Client: The target is a surface antigen from Intrasporangiaceae, possibly a single domain of it. The site is a helical surface, and the binder is a nanobody.

The target sequence is: MCRGLGLGSSASAVCSAVRSLFGPLSIGGYRAGDSGDHGAGKAADIMVDNFAEGDAIAAFVMAHAGELNVKYVIWKQRIWHPGGGWKAMADRGSPTQNHYDHVHVSVN

The starting nanobody is: EVQLVESGGGLVQPGRSLTLSCAASGFTFRTVFMGWYRQAPGKQRELVAAIVKETILYADSVKGRFTISRDNAKNSIYLQMNSLRPEDTALYYCAALLLSELEGYWGQGTQVTVSS

Predicted starting complex, target first:
Amino acid sequence: MCRGLGLGSSASAVCSAVRSLFGPLSIGGYRAGDSGDHGAGKAADIMVDNFAEGDAIAAFVMAHAGELNVKYVIWKQRIWHPGGGWKAMADRGSPTQNHYDHVHVSVN
Amino acid sequence: EVQLVESGGGLVQPGRSLTLSCAASGFTFRTVFMGWYRQAPGKQRELVAAIVKETILYADSVKGRFTISRDNAKNSIYLQMNSLRPEDTALYYCAALLLSELEGYWGQGTQVTVSS
Repeated sequence: MCRGLGLGSSASAVCSAVRSLFGPLSIGGYRAGDSGDHGAGKAADIMVDNFAEGDAIAAFVMAHAGELNVKYVIWKQRIWHPGGGWKAMADRGSPTQNHYDHVHVSVN
Repeated sequence: EVQLVESGGGLVQPGRSLTLSCAASGFTFRTVFMGWYRQAPGKQRELVAAIVKETILYADSVKGRFTISRDNAKNSIYLQMNSLRPEDTALYYCAALLLSELEGYWGQGTQVTVSS
């Protein structure tokens, strides 16, 4: 399901689960040279076609955060950590930077 | 073996109601993602409603008209569809995810046709 994305086991599980339920979504994974979670294979950017799809993906990942080893989720200019609620994020200047076109998942 | 069996589809007039049922077997779960999807002719399959643990989600096009519910004792989910419109015409699928297998499971679908 998620071969070739350079993901560690936890991030691969997120990718596989999402693709099983929502179809062959474009998912960005490992980024060489990135100092953050993408550079460690611990992040997945799940591209979505509409807000309902992103809402469902985010809710799925949040509901199974323990099983999926989730560190945080970013969606629609908000960040969520396990044990907390959604918190608003500062405007980063574009819909993509504000996560209106993808769901970002970082894992521990 | 995981099986999902949908029922309750049919032909109804606009403005009427219909209840879909999905019976699941081969697993016992409170924590499984379960949901209803639909596919109209010539369109992609779209999420209609889902239950993810205690969270319920709806597509914007059905909010206020459709209600998803779950009966864990019967290992079943339901979709109450009120105020049906011709654009709700589609093949409706039940879907589930088992995290231990990281695989999605789908029923064969039940046809809902809304026509005068």

Consultant: All the structures and outcomes here are computed, and no effect on binding has been tested experimentally. Residues are numbered sequentially along each chain, without an antibody numbering scheme. Each variant is compared with the parent sequence, meaning the best design so far.

Client: What happens on changing the binder's Lys53 to Leu, in CDR2?

Consultant: It scores below the parent sequence. Lys53 rests against the target's Ala63 and hydrogen-bonds to its backbone. The leucine variant has no reliable modeled placement, so I can only infer that a purely hydrophobic side chain suits this spot poorly.

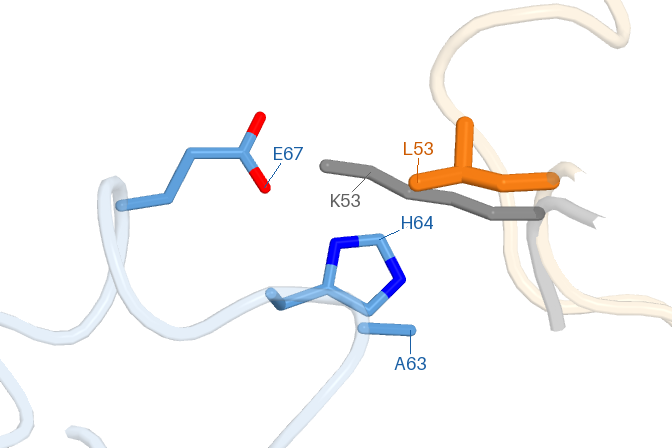
Lys53 to Leu, with the old side chain in gray, the new one in orange, and target residues Ala63, His64 and Glu67 in blue. Dashes in these pictures mark polar contacts in a single prediction; a bond that most other predictions lack is treated as absent in the text.

Client: And next door, Val52 to Ile?

Consultant: The predicted effect is negative. The binder's Val52 sits against the target's Phe60 and Ala63, and isoleucine's extra carbon may crowd that space. The variant's position on the target is too uncertain to confirm this.

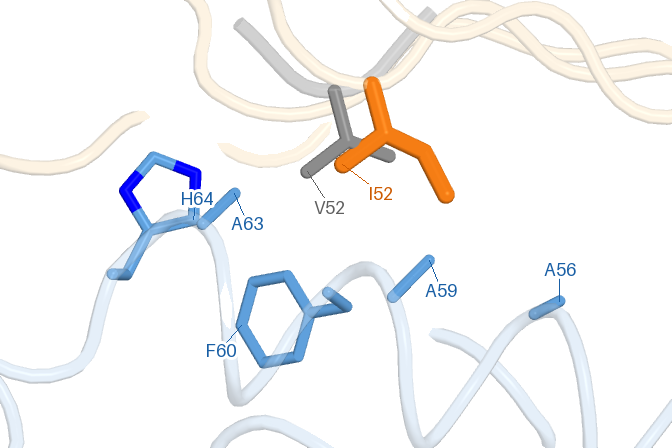
Val52 to Ile, with target residues including Ala59, Phe60 and Ala63.

Client: How about Leu57 to Val, also in CDR2?

Consultant: That comes out far ahead in the prediction and becomes the parent sequence. Leu57 touches the target's Ala56, whereas valine meets Ala52 and Asp55 as well. Elsewhere, the binder's Phe33, Leu47 and Val52 gain contacts with the target's Ala56, Ala52 and Ala59, respectively. The shorter side chain probably lets the surfaces settle closer, outweighing a lost hydrogen bond from the binder's framework Tyr37 to the backbone of target Leu21.

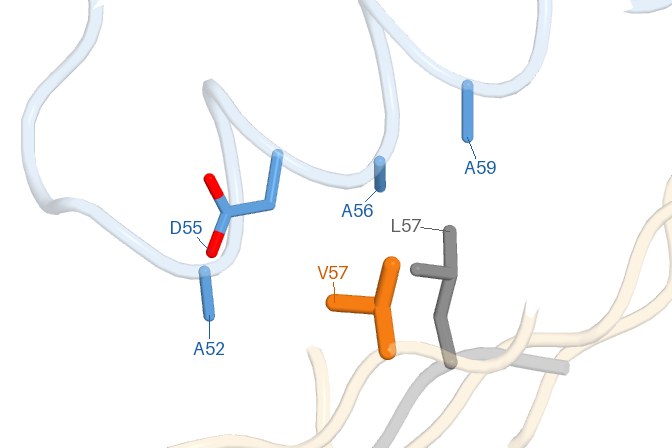
Leu57 to Val, beside the target's Ala52, Asp55, Ala56 and Ala59.

Client: In CDR3, what does Leu99 to Asp do?

Consultant: It scores far below the parent sequence. Leu99 lies against the target's His64, Glu67 and Leu68. Aspartate hydrogen-bonds to His64 but gives up the others, and the binder's Phe33 and Val52 also lose packing. The Tyr37 hydrogen bond returns and binder Leu102 reaches target Phe60, without making up the difference. A likely cause is trading hydrophobic coverage for a negative charge near Glu67.

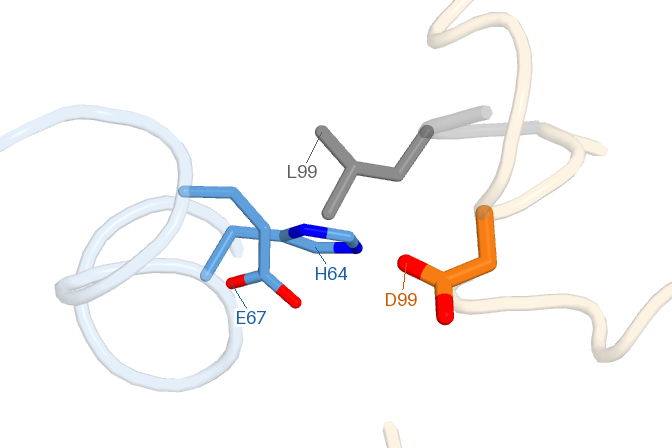
Leu99 to Asp near the target's His64 and Glu67, with the old binder laid onto the new pose.

Client: Further along that loop, what about Glu103 to Ala?

Consultant: The predicted effect is positive, and this mutation is carried forward. Both residues only graze the target's Ser20, so local contacts do not explain the gain. The binder's Leu99 does pick up the target's Phe60, which suggests that removing a long, charged side chain lets the loop sit better.

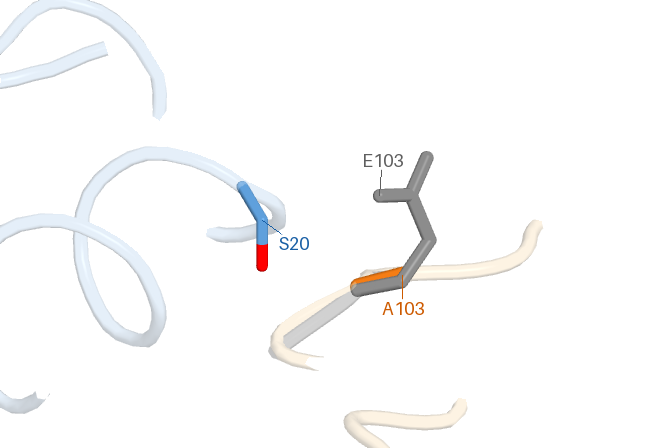
Glu103 to Ala, shown with the target's Ser20.

Client: Back in CDR2, how does Val52 to Thr fare?

Consultant: It comes out behind in the prediction. Threonine has nearly valine's shape and keeps its contacts with the target's Ala59 and Ala63, but the binder's Lys53 loses its packing against Ala63. Placing a hydroxyl against alanine methyl groups probably costs hydration with little in return.

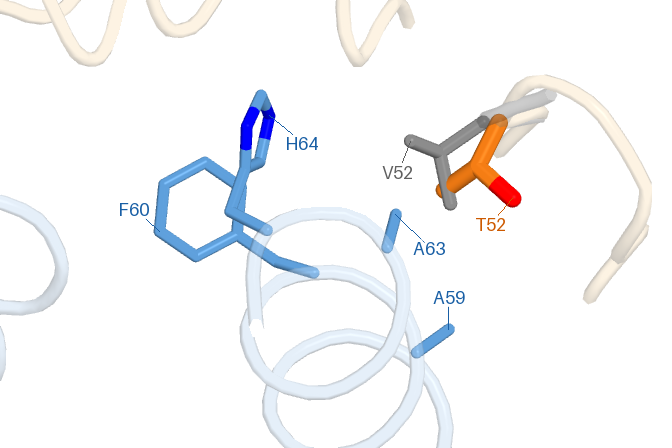
Val52 to Thr, with the target's Ala59, Phe60, Ala63 and His64.

Client: What if CDR3 takes Leu97 to Tyr?

Consultant: It scores about level with the parent sequence, so leucine stays. Tyrosine retains leucine's contacts with the target's Ala17, Leu21 and Phe60, adds Ser16 and Ser20, and hydrogen-bonds to the Ala17 backbone. The binder's Tyr37 also engages Leu21. However, binder Phe33 loses target Phe22, and binder Ala95 loses Leu21, so the gains and losses may cancel.

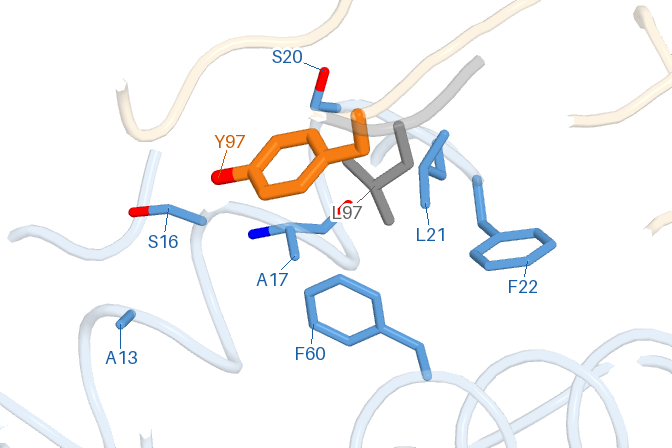
Leu97 to Tyr, among target residues including Ser16, Ala17, Ser20, Leu21 and Phe60.

Client: In CDR1, what follows from Phe33 to Thr?

Consultant: The predicted effect is strongly negative. The phenylalanine ring spans the target's Leu21, Phe22, Ala56 and Phe60, while threonine reaches only Phe60. Packing also shifts around the binder's Val52, Ala95 and Leu97. A small, polar side chain seems unable to cover this broad hydrophobic patch.

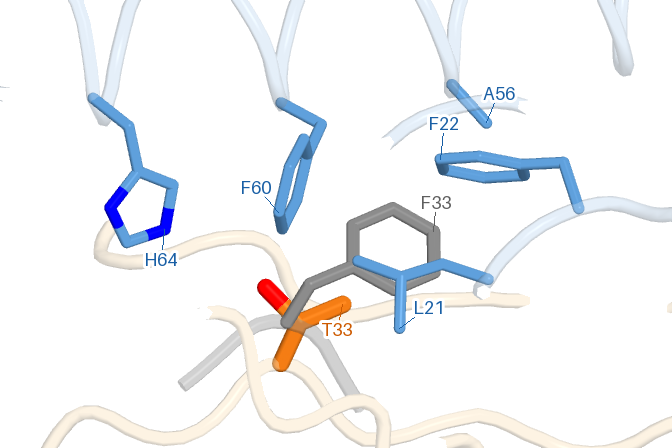
Phe33 to Thr, with the target's Leu21, Phe22, Ala56, Phe60 and His64.

Client: And Gly104 to Tyr, in CDR3?

Consultant: That variant falls far behind in the prediction. The glycine backbone hydrogen-bonds to the target's Ser20. Tyrosine touches the target's Leu21 but forfeits that bond, and the binder's Leu47, Ala95 and Leu97 all lose packing. My inference is that the bulky ring pushes the binder out of position.

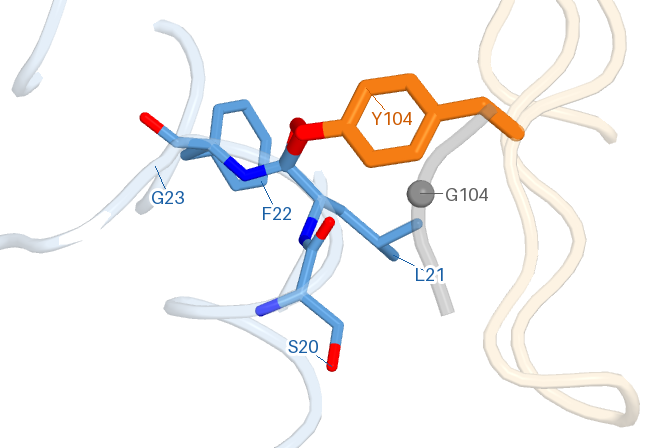
Gly104 to Tyr, beside the target's Ser20, Leu21, Phe22 and Gly23.

Client: Where does Leu99 to Val land?

Consultant: It scores above the parent sequence and replaces it. Valine touches the same target residues as leucine: Phe60, His64, Glu67 and Leu68. The contacts therefore leave the gain unexplained. Perhaps a compact, less flexible side chain fits more easily while preserving the hydrophobic character that aspartate lacks.

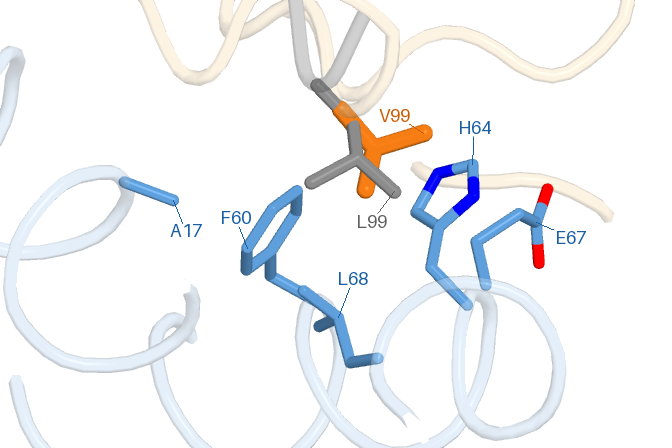
Leu99 to Val, with target residues including Phe60, His64, Glu67 and Leu68.

Client: What about Gly104 to Ala?

Consultant: The predicted effect is neutral, and glycine is kept. Alanine preserves the backbone hydrogen bond to the target's Ser20 and adds packing against Ser20 and Leu21. Meanwhile, the binder's Tyr37 gains contact with Leu21 as its Ala95 loses it. There appears to be room here for a methyl group, though not for a tyrosine ring.

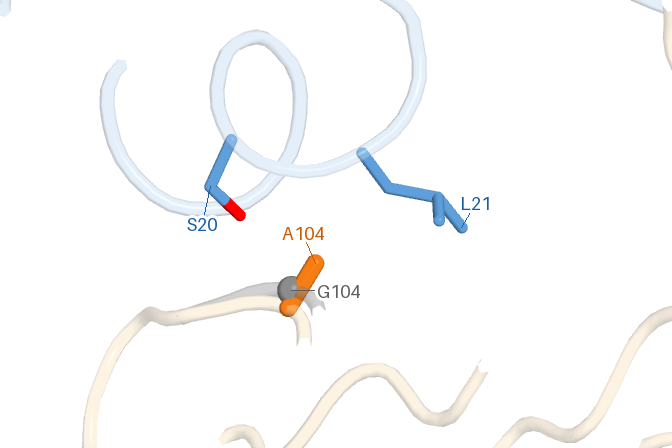
Gly104 to Ala, next to the target's Ser20 and Leu21.

Client: How does Lys53 to Gln compare?

Consultant: It comes out about even in the prediction, so lysine remains. Glutamine likewise leans on the target's Ala63 and hydrogen-bonds to its backbone. That suggests the positive charge is dispensable.

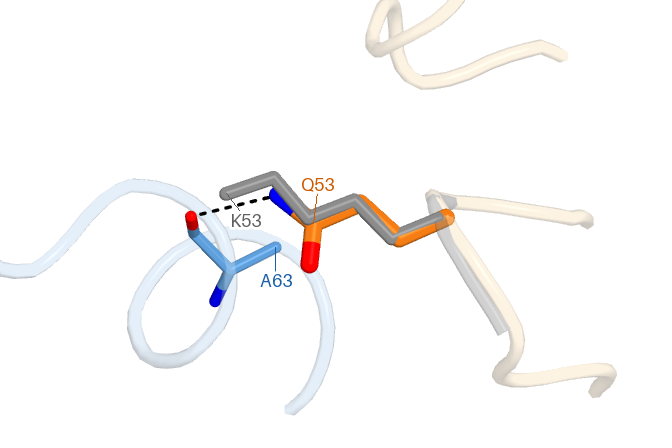
Lys53 to Gln, shown with the target's Ala63.

Client: What is the result for Phe33 to Tyr?

Consultant: It scores much like the parent sequence and is not adopted. Tyrosine covers the same target patch of Leu21, Phe22, Ala56 and Phe60, and the binder's Tyr37 gains contact with Leu21. The shared six-membered ring presumably does the work, with the hydroxyl simply tolerated.

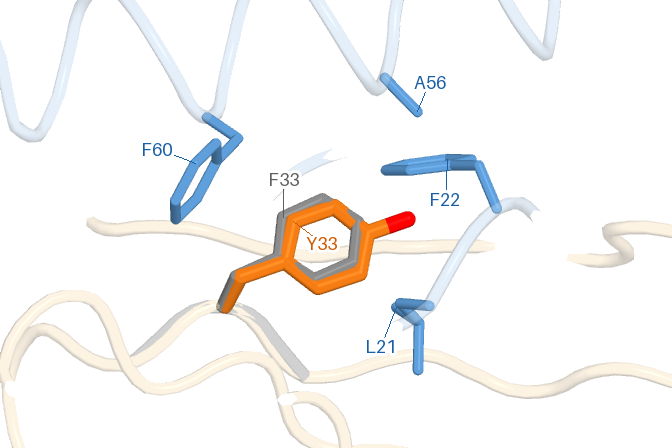
Phe33 to Tyr, with the target's Leu21, Phe22, Ala56 and Phe60.

Client: And Lys53 to Thr?

Consultant: The prediction is essentially unchanged, and lysine stays. Threonine only brushes the target's Ala63 and lacks lysine's hydrogen bond to the backbone. Losing that bond is therefore unlikely to explain leucine's poorer result by itself. Polarity, which lysine, glutamine and threonine share, is the more consistent explanation.

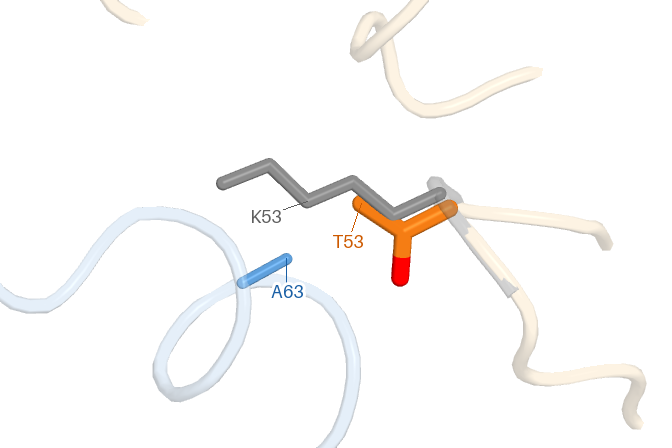
Lys53 to Thr, near the target's Ala63.

Client: In CDR3, how does Ala103 to Ser do?

Consultant: It scores on a par with the parent sequence, which keeps alanine. Either residue makes only glancing contact with the target's Ser20. Taken with the glutamate result, this suggests that a small, uncharged side chain is enough here.

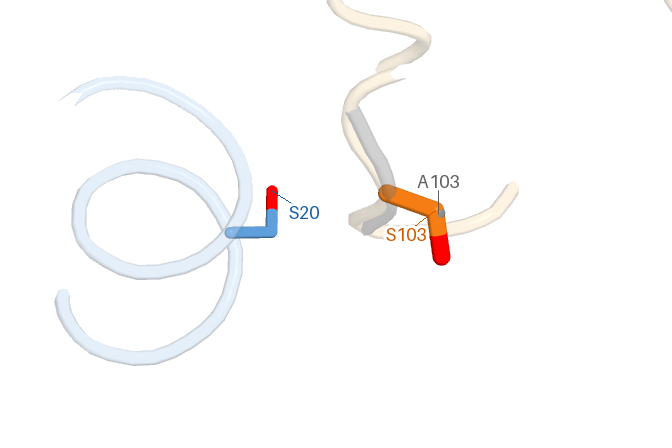
Ala103 to Ser, beside the target's Ser20.

Client: What about changing the binder's own Ala59 to Leu, in CDR2?

Consultant: There is no clear predicted effect, so the mutation is left out. Alanine scarcely reaches the target's Ala52, and leucine does no more. The position probably lies at the rim, where added bulk finds little to rest against.

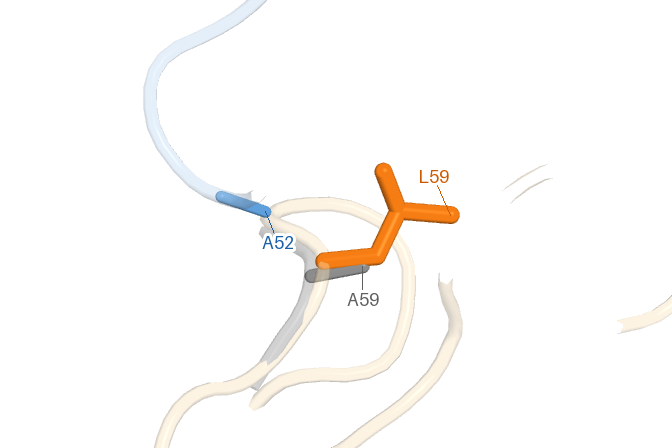
The binder's Ala59 to Leu, with the target's Ala52.

Client: And Phe33 to His?

Consultant: It scores far below the parent sequence. Phenylalanine covers the target's Leu21, Phe22, Ala56 and Phe60, but the histidine variant cannot be placed with confidence, so its contacts are unknown. Histidine is smaller and more polar than phenylalanine or tyrosine, suggesting that aromaticity alone is insufficient.

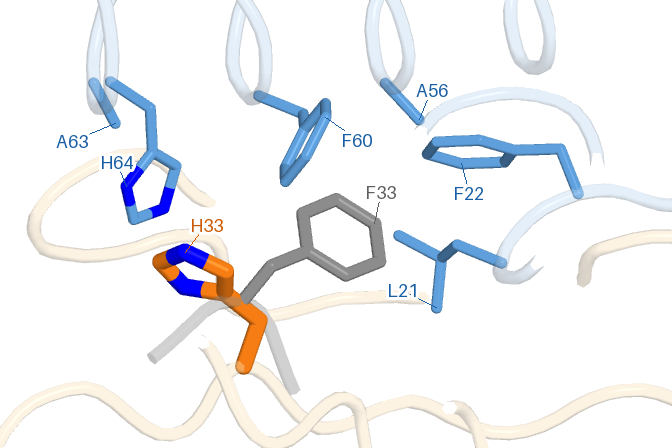
Phe33 to His, with target residues including Leu21, Phe22, Ala56 and Phe60.

Client: Which design is best overall?

Consultant: The one combining Leu57 to Val, Glu103 to Ala and Leu99 to Val. It scores far above the starting nanobody, and its interface is predicted with confidence.

Its sequence is: EVQLVESGGGLVQPGRSLTLSCAASGFTFRTVFMGWYRQAPGKQRELVAAIVKETIVYADSVKGRFTISRDNAKNSIYLQMNSLRPEDTALYYCAALLVSELAGYWGQGTQVTVSS

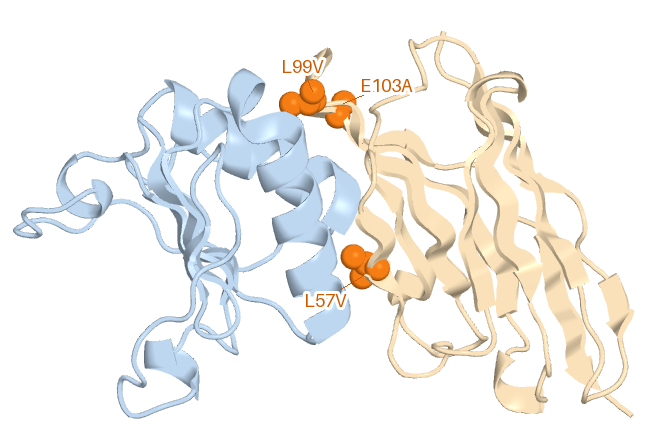
The whole final complex, with the target in pale blue, the binder in pale orange, and the side chains that differ from the start as orange spheres.

Client: So what does this target want from a binder?

Consultant: The predictions favor hydrophobic coverage of the target's Leu21, Phe22, Ala56 and Phe60, centered on phenylalanine or tyrosine at binder position 33. Leucine or tyrosine at 97 extends that coverage to the target's Ala17. Around this center, they favor compact hydrophobic side chains against the helices. Valine is the best residue tried at binder position 52, facing target Ala59 and Ala63, at 57, facing Ala52, Asp55 and Ala56, and at 99, facing Phe60, His64, Glu67 and Leu68.

Elsewhere on the binder, they favor a polar residue at 53, a small, uncharged one at 103, and glycine or alanine at 104, preserving the backbone hydrogen bond to the target's Ser20. The largest predicted penalties come from threonine or histidine at 33, aspartate at 99 and tyrosine at 104. Extra bulk or polarity at 52 and leucine at 53 are also disfavored. Added contacts alone do not ensure better predicted binding, so judge each side chain by how the rest of the interface sits around it.